# Mutating a minibinder against a P2X7 intracellular domain protein

A site that mixes exposed hydrophobic side chains with arginines and glutamates poses a double problem: a binder must cover the greasy surface while giving nearby charges either a partner or access to water. The target here, a P2X purinoreceptor 7 intracellular domain-containing protein from Clupeocephala, presents such a site to a three-helix minibinder of 69 residues. Nothing is measured in the laboratory; all structures and effects on binding are a model's predictions.

Target sequence: MAAGRNFSVQPYMFEPESDPEQEGASEEVVQCRLQQDVSEWCTCENCTTMPTEPENVCCREIPQAIRRLNQLQNPPSCMVDHPGLEPVCLNPFSLQKELNIYRADYGRLRLRGIEHRYRYLAYRGFVSWCWGFLGRRVRVALPSCVVLRIRAEFPDAQGIYVGFRPALD

Starting binder: PDWDAVLEALEAMHMRNARKQLEEEGEDGGGSEEEELAFPERLFERWAERWKAASDEERLQFLRDLAAQ

Backbone model:
């Protein structure tokens, strides 16, 4: 029944299109993680507080990420240690392929700064890997541990990051 | 295989891709090409360390995957 409610929050893996009349986010799932210590919701040990509520999610709470972990004979505890992360998100040749796919589907990528473009492509690659094709209108928030790992690989020179935004930004 | 020659070819490919991205971005951009290429250079150097540490089997698999793109 609701036994796993406090351990598994799926508020923002993708946004439903419905506009329910009574949507205080379903009574029991509304938690303000901005006000909590990370250890209260993160079990992978690599998450950090993020600026908005949807970004504060642990990879262990995401069924799509758990599915990828469970494909391994000896799964690591955190998605950042999955051997698939490097070829999907951190490999510059894979990111060039992701850019070519983006151009074929949507045209020119309108982001300034090559580090920013690489981060965006890495986020797209992670989403594609775990969720499959979602289209430009569907947004999912990546687990904070993965976002931080990608930022470490493609750091912004001023330390300024856009954060969770619509896919068309 | 001559892994050094392969790495040089991979570096050339990576840097061509990076320059092409800067051309697409930089029709209205303002930075010098040398400064804008510093990050792609560091990225390749970091990746190359992982490449140099990889086994021959891992390197061959990477090349097969790259050729299949």
């Amino acid at each position: 029944m609701a036994a796993g409610r406090n351990f598994s929050v799926q508020p923002y893996m993708f946004e439903p299109e419905s506009d329910p009349e009574q949507e205080g986010a379903s009574e029991e799932v509304v938690q303000c993680r901005l006000q909590q210590d990370v250890s209260e919701w993160c079990t992978c040990e690599n998450c950090t507080t993020m600026p908005t509520e949807p970004e504060n999610v642990c990879c262990r709470e995401i069924p799509q990420a758990i599915r990828r972990l469970n494909q391994l004979q000896n799964p690591p505890s955190c998605m950042v240690d999955h051997p698939g992360l490097e070829p999907v998100c951190l490999n510059p040749f894979s990111l060039q392929k992701e850019l070519n796919i983006y151009r074929a589907d949507y045209g020119r990528l309108r982001l300034r700064g090559i580090e920013h473009r690489y981060r965006y492509l890495a986020y797209r690659g992670f989403v594609s890997w775990c969720w499959g094709f979602l289209g430009r209108r569907v947004r999912v928030a990546l687990p904070s541990c993965v976002v931080l790992r990608i930022r470490a690989e493609f750091p912004d020179a001023q330390g300024i990051y856009v954060g969770f935004r619509p896919a068309l930004d | 295989p001559d892994w050094d020659a392969v790495l040089e070819a991979l570096e050339a490919m990576h840097m061509r891709n990076a320059r092409k991205q800067l051309e697409e971005e930089g029709e209205d951009g303002g930075g010098s090409e040398e400064e804008e290429l510093a990050f792609p250079e560091r990225l390749f150097e970091r990746w190359a360390e992982r490449w140099k540490a990889a086994s021959d089997e891992e390197r061959l698999q990477f090349l097969r995957d790259l050729a299949a793109q």

Each step applies several mutations to the running best, initially the starting binder, and is compared with it. The outcome therefore belongs to the whole combination.

1. L22I and E25L alter helix 1. Binder L22 has no lasting contact, while E25 lies against target R112 and G113, hydrogen-bonding to the latter's backbone. The modelled interaction gets stronger, and both mutations are carried forward. I22 grazes target I114, which binder Q21 releases, and L25 rests against target R117. Leucine may suit the hydrocarbon stem of that arginine.

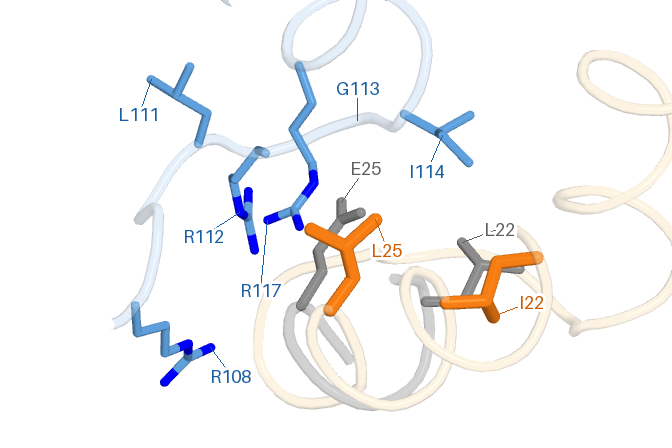
E25L and L22I near target R112, G113, I114 and R117, with old side chains gray, new ones orange and target residues blue. Here and below, any dashes link polar atoms that lie close in one sampled model; the description keeps to bonds found in a majority of the models.

2. I22W, E24Q and D28W come next. Binder I22 grazes target I114, E24 forms salt bridges with target R103 and R117, and D28 has a backbone hydrogen bond with target R112. The modelled interaction becomes far weaker, so the running best stands. No reliable placement emerges. Neutralizing acids beside arginines is a plausible cause, as is the added tryptophan bulk.

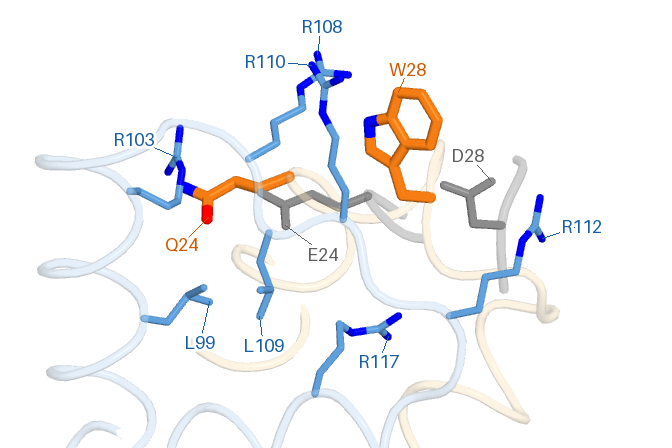
E24Q and D28W with target R103, R108, R110, R112 and R117.

3. L10W enlarges a leucine touching target F93, and R46K replaces an arginine that bonds to both the side chain and backbone of target E153. The pair greatly weakens the modelled interaction and is dropped. The binder's position is uncertain, so contacts offer no explanation, though tryptophan may fit poorly beside target F93.

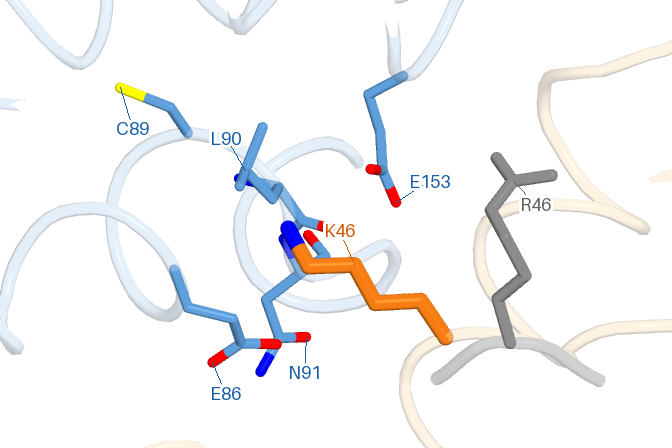
R46K overlaid on the earlier pose, near target E86, L90 and E153.

4. G30E changes a loop glycine with no regular partner, while R46N shortens the arginine paired with target E153. The modelled interaction strengthens, making this the running best. Binder E30 forms a salt bridge with target R112, N46 only brushes target E153, and Q21 regains target I114. The new ion pair may outweigh the lost one, and the binder's arginine appears dispensable here.

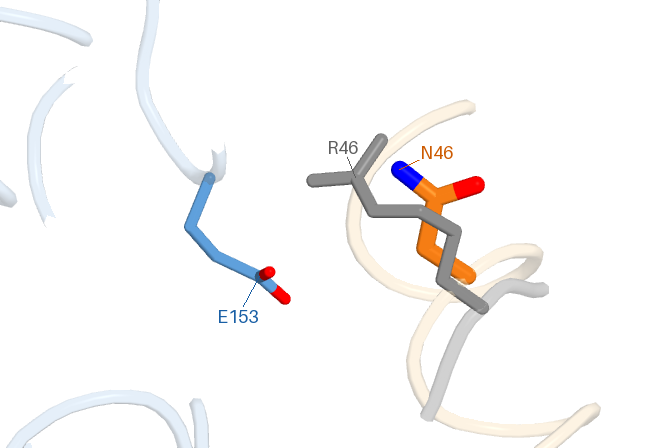
R46N beside target E153.

5. L10Y and E27D replace the leucine against target F93 and a loop glutamate in marginal contact with target R112. The result is a much weaker modelled interaction, and neither is kept. No dependable pose is found. As in step 3, a large aromatic at binder position 10 is a suspect, although the shorter acid could contribute.

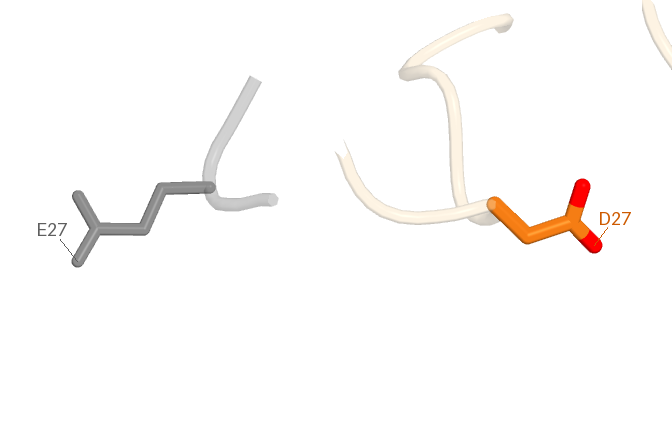
E27D overlaid on the earlier pose, with no target residue near enough to draw.

6. A18S alters an alanine skimming target I114, and E24Q neutralizes the partner of target R103 and R117, which also has a backbone hydrogen bond with target R108. The modelled interaction weakens sharply, and the pair is discarded. The complex cannot be placed with confidence. Glutamine keeps glutamate's shape without its charge, so this result and step 2 suggest that the charge matters.

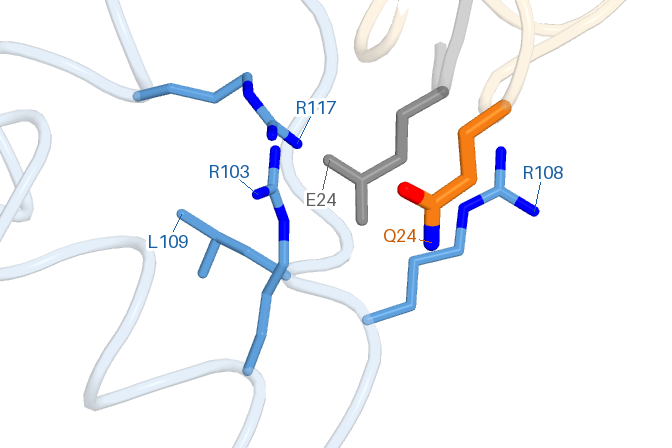
E24Q overlaid on the earlier pose, among target R103, R108 and R117.

7. E24W and N46L put hydrophobic side chains in place of that same glutamate and the asparagine brushing target E153. The modelled interaction is far weaker, leaving the running best unchanged. There is no trustworthy pose to inspect, but losing the acid between target R103 and R117 is again a likely cost.

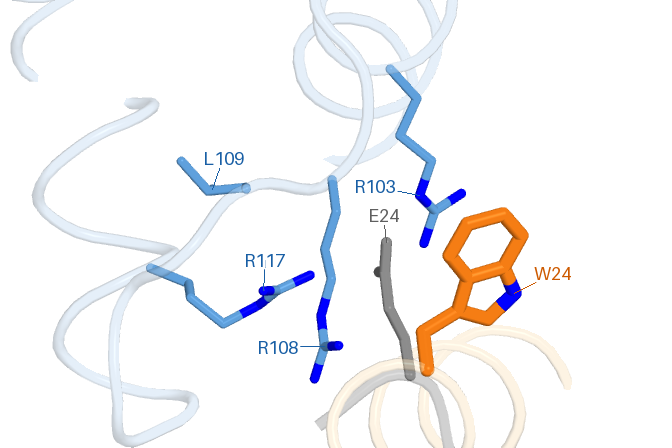
E24W overlaid on the earlier pose, among target R103, R108 and R117.

8. Q21L and R50L introduce leucines. Binder Q21 hydrogen-bonds to target Q96 and R117 and touches L99 and I114. Binder R50 pairs with target E86 and E153 and bonds to the L90 backbone, despite the like charge of target R149 nearby. Together the mutations make the modelled interaction much weaker and are set aside. No convincing pose remains, perhaps because leucine side chains cannot make those polar bonds.

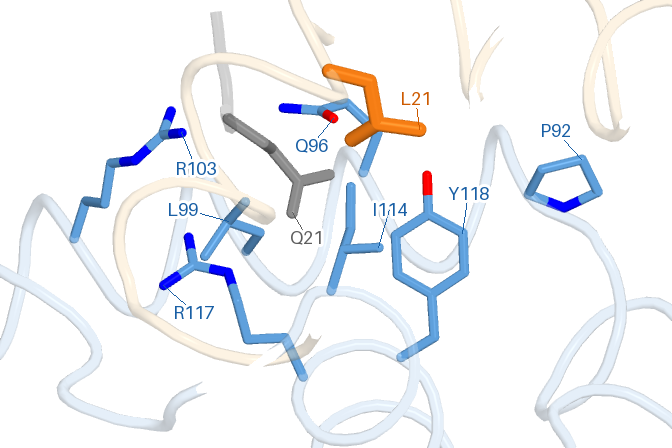
Q21L overlaid on the earlier pose, near target Q96, L99, I114 and R117.

9. F62Q and L66F change helix 3 residues that both lean on target F93. A large weakening of the modelled interaction follows, and both are dropped. Binder F66 still reaches that ring, but Q62 has no stable contact. Moving the aromatic along the helix may leave target F93 less well enclosed, or disturb the binder's own core.

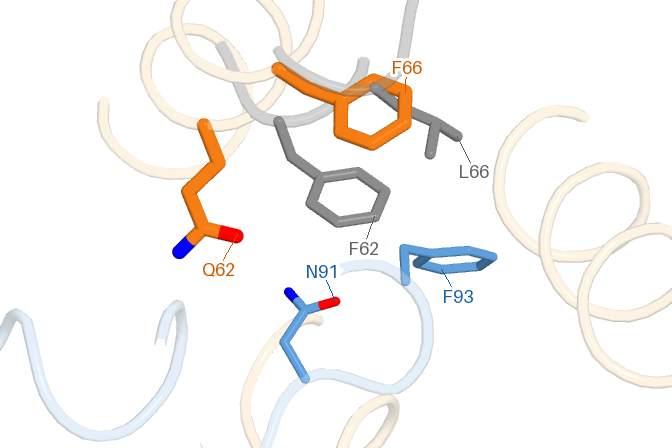
L66F and F62Q beside target N91 and F93.

10. I22W and F39L replace the isoleucine grazing target I114 and a phenylalanine spanning target I114, E115, Y118 and F154. The modelled interaction gets weaker, so the running best stays. W22 finds no steady partner, and L39 misses target F154. Binder Q21, E24 and W47 also lose their links to target I114, R117 and E86, respectively. Leucine is probably too small to cover this patch.

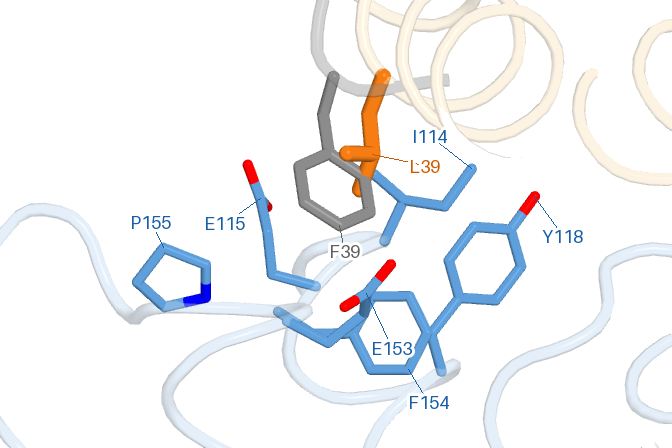
F39L with target I114, E115, Y118 and F154.

11. E36Q, E41Q and L43V alter helix 2. Binder E36 just reaches target I114, E41 has no lasting contact, and L43 sits against target P92, Y118 and F154. The modelled interaction gets far stronger, and all three join the running best. The new residues keep the same partners, so their own contacts do not explain the gain. Elsewhere, binder P40 meets target Y118, L25 replaces Q21 against target I114, and D28 bonds backbone to backbone with target G113. The smaller valine or the reduced negative charge may let the binder settle differently.

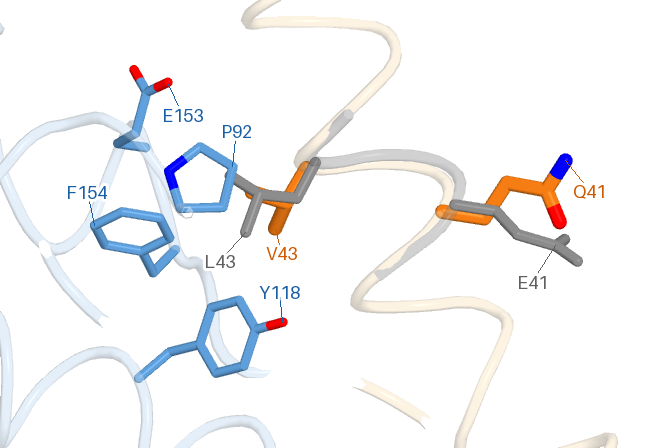
L43V and E41Q with target P92, Y118, E153 and F154.

12. E30D, F39K and W47M are made together. Binder E30 pairs with target R112, F39 covers the patch around target Y118 and F154, and W47 lies over target N91, P92 and F93 while hydrogen-bonding to E86. The modelled interaction weakens greatly, and none is kept. The binder shifts, and no new residue holds a contact. Losing the aromatic rings probably removes much of the hydrophobic anchoring.

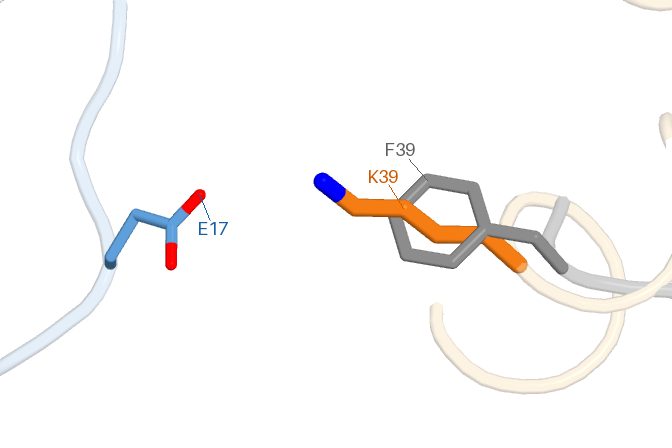
F39K with target E17, the old binder overlaid on the new pose.

13. D28Y and W47Y replace an aspartate now paired with target R108 and R110 and the tryptophan bonded to target E86. The modelled interaction is essentially unchanged, and the running best is retained. Y28 lies against target R110 and R112 and keeps the backbone bond to G113. Y47 covers target N91, P92 and F93 without the E86 bond. Other contacts come and go, and new packing may offset the lost polar bonds.

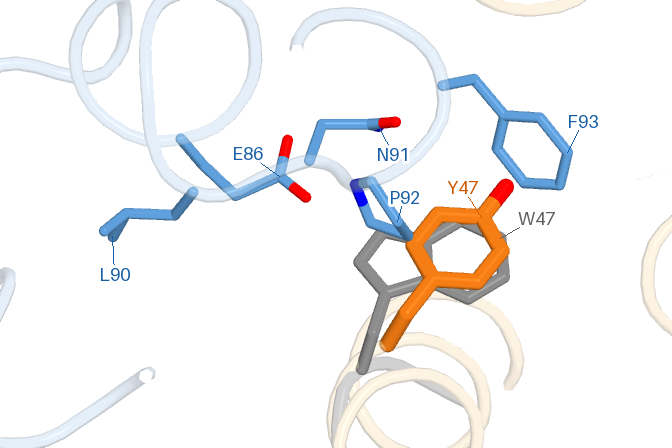
W47Y near target E86, N91, P92 and F93.

14. L10F and A18L enlarge the leucine on target F93 and an alanine now skimming target Y118. This time the modelled interaction is weaker, and the pair is dropped. F10 still touches target F93, while L18 has no steady partner. Binder H14 loses target P92, and binder Q21 moves from target L99 to Y118, suggesting that the extra bulk nudges helix 1.

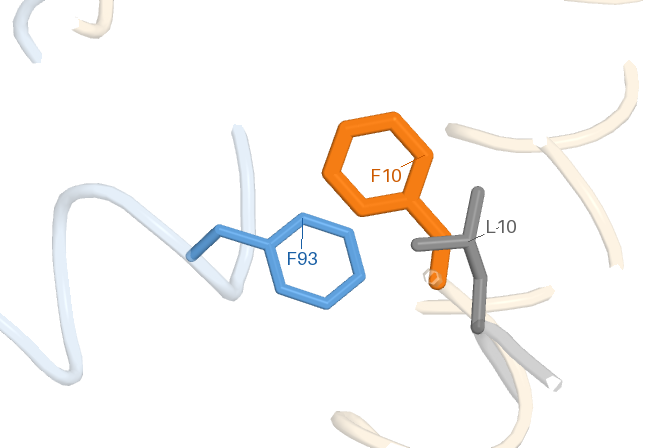
L10F beside target F93.

15. L10Y, Q21W and F44Y change two neighbors of target F93 and the glutamine bonded to target Q96 and R117. The modelled interaction comes out far weaker, so the running best holds. W21 spreads across target residues from L95 to L121 and keeps the Q96 hydrogen bond, but not the one to R117. Y10 touches target F93, whereas binder Y44 and H14 lose it. The broad new packing apparently cannot make up for disruption around that ring.

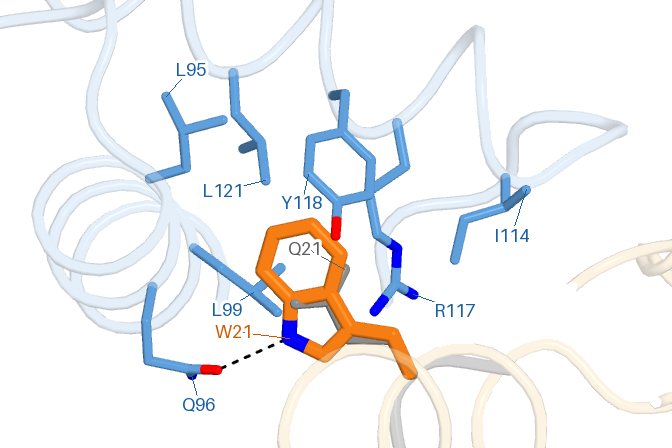
Q21W among target L95, Q96, L99, R117, Y118 and L121.

16. L25D, F39M and V43H replace a leucine touching target I114 and R108 and two residues covering target Y118 and F154. They leave the modelled interaction much weaker and are discarded. D25 pairs with target R103 and R117, but binder E24 loses its bridge to the latter. M39 misses target F154 and P155, while H43 keeps valine's partners and bonds to the target L90 backbone. The neighboring acids may compete, and burying a polar histidine may be costly.

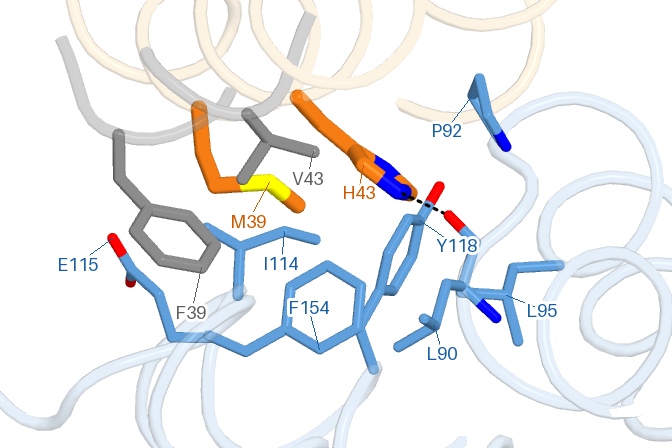
V43H and F39M with target L90, P92, Y118 and F154.

The overall best is the design from step 11, carrying L22I, E25L, G30E, E36Q, E41Q, L43V and R46N. Its modelled interaction is far stronger than the starting binder's, and its interface is predicted with confidence.

Final binder: PDWDAVLEALEAMHMRNARKQIEELGEDGEGSEEEQLAFPQRVFENWAERWKAASDEERLQFLRDLAAQ

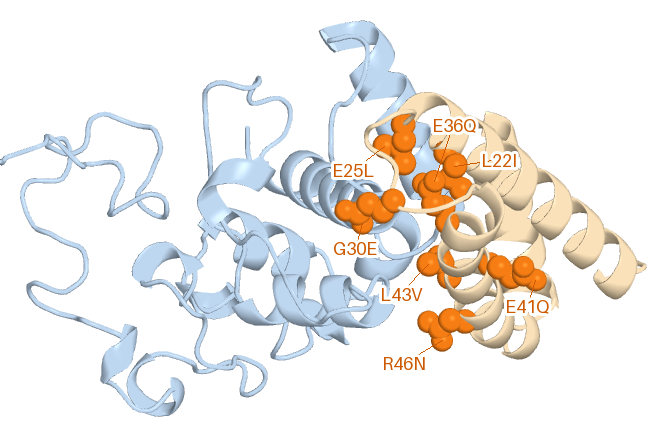
The final complex, with the target pale blue, the binder pale orange and side chains that differ from the start as orange spheres.

The predictions favor a close hydrophobic fit around target F93, supplied by binder L10, M13, H14, F44, W47, F62 and L66, with tyrosine apparently tolerated at 47. Over target Y118 and F154, they favor phenylalanine at binder position 39 and a compact nonpolar residue at 43. Aliphatic side chains at binder positions 22 and 25 suit target I114.

For the target's arginines, the predictions favor acids at binder position 24 and probably 30, while 28 seems more flexible. They also favor keeping binder Q21 for its hydrogen bonds and R50 for target E86 and E153. Although no mutation is tested alone, they argue against aromatics at binder position 10, neutralizing E24, replacing F39, or adding new contacts at the expense of established ones.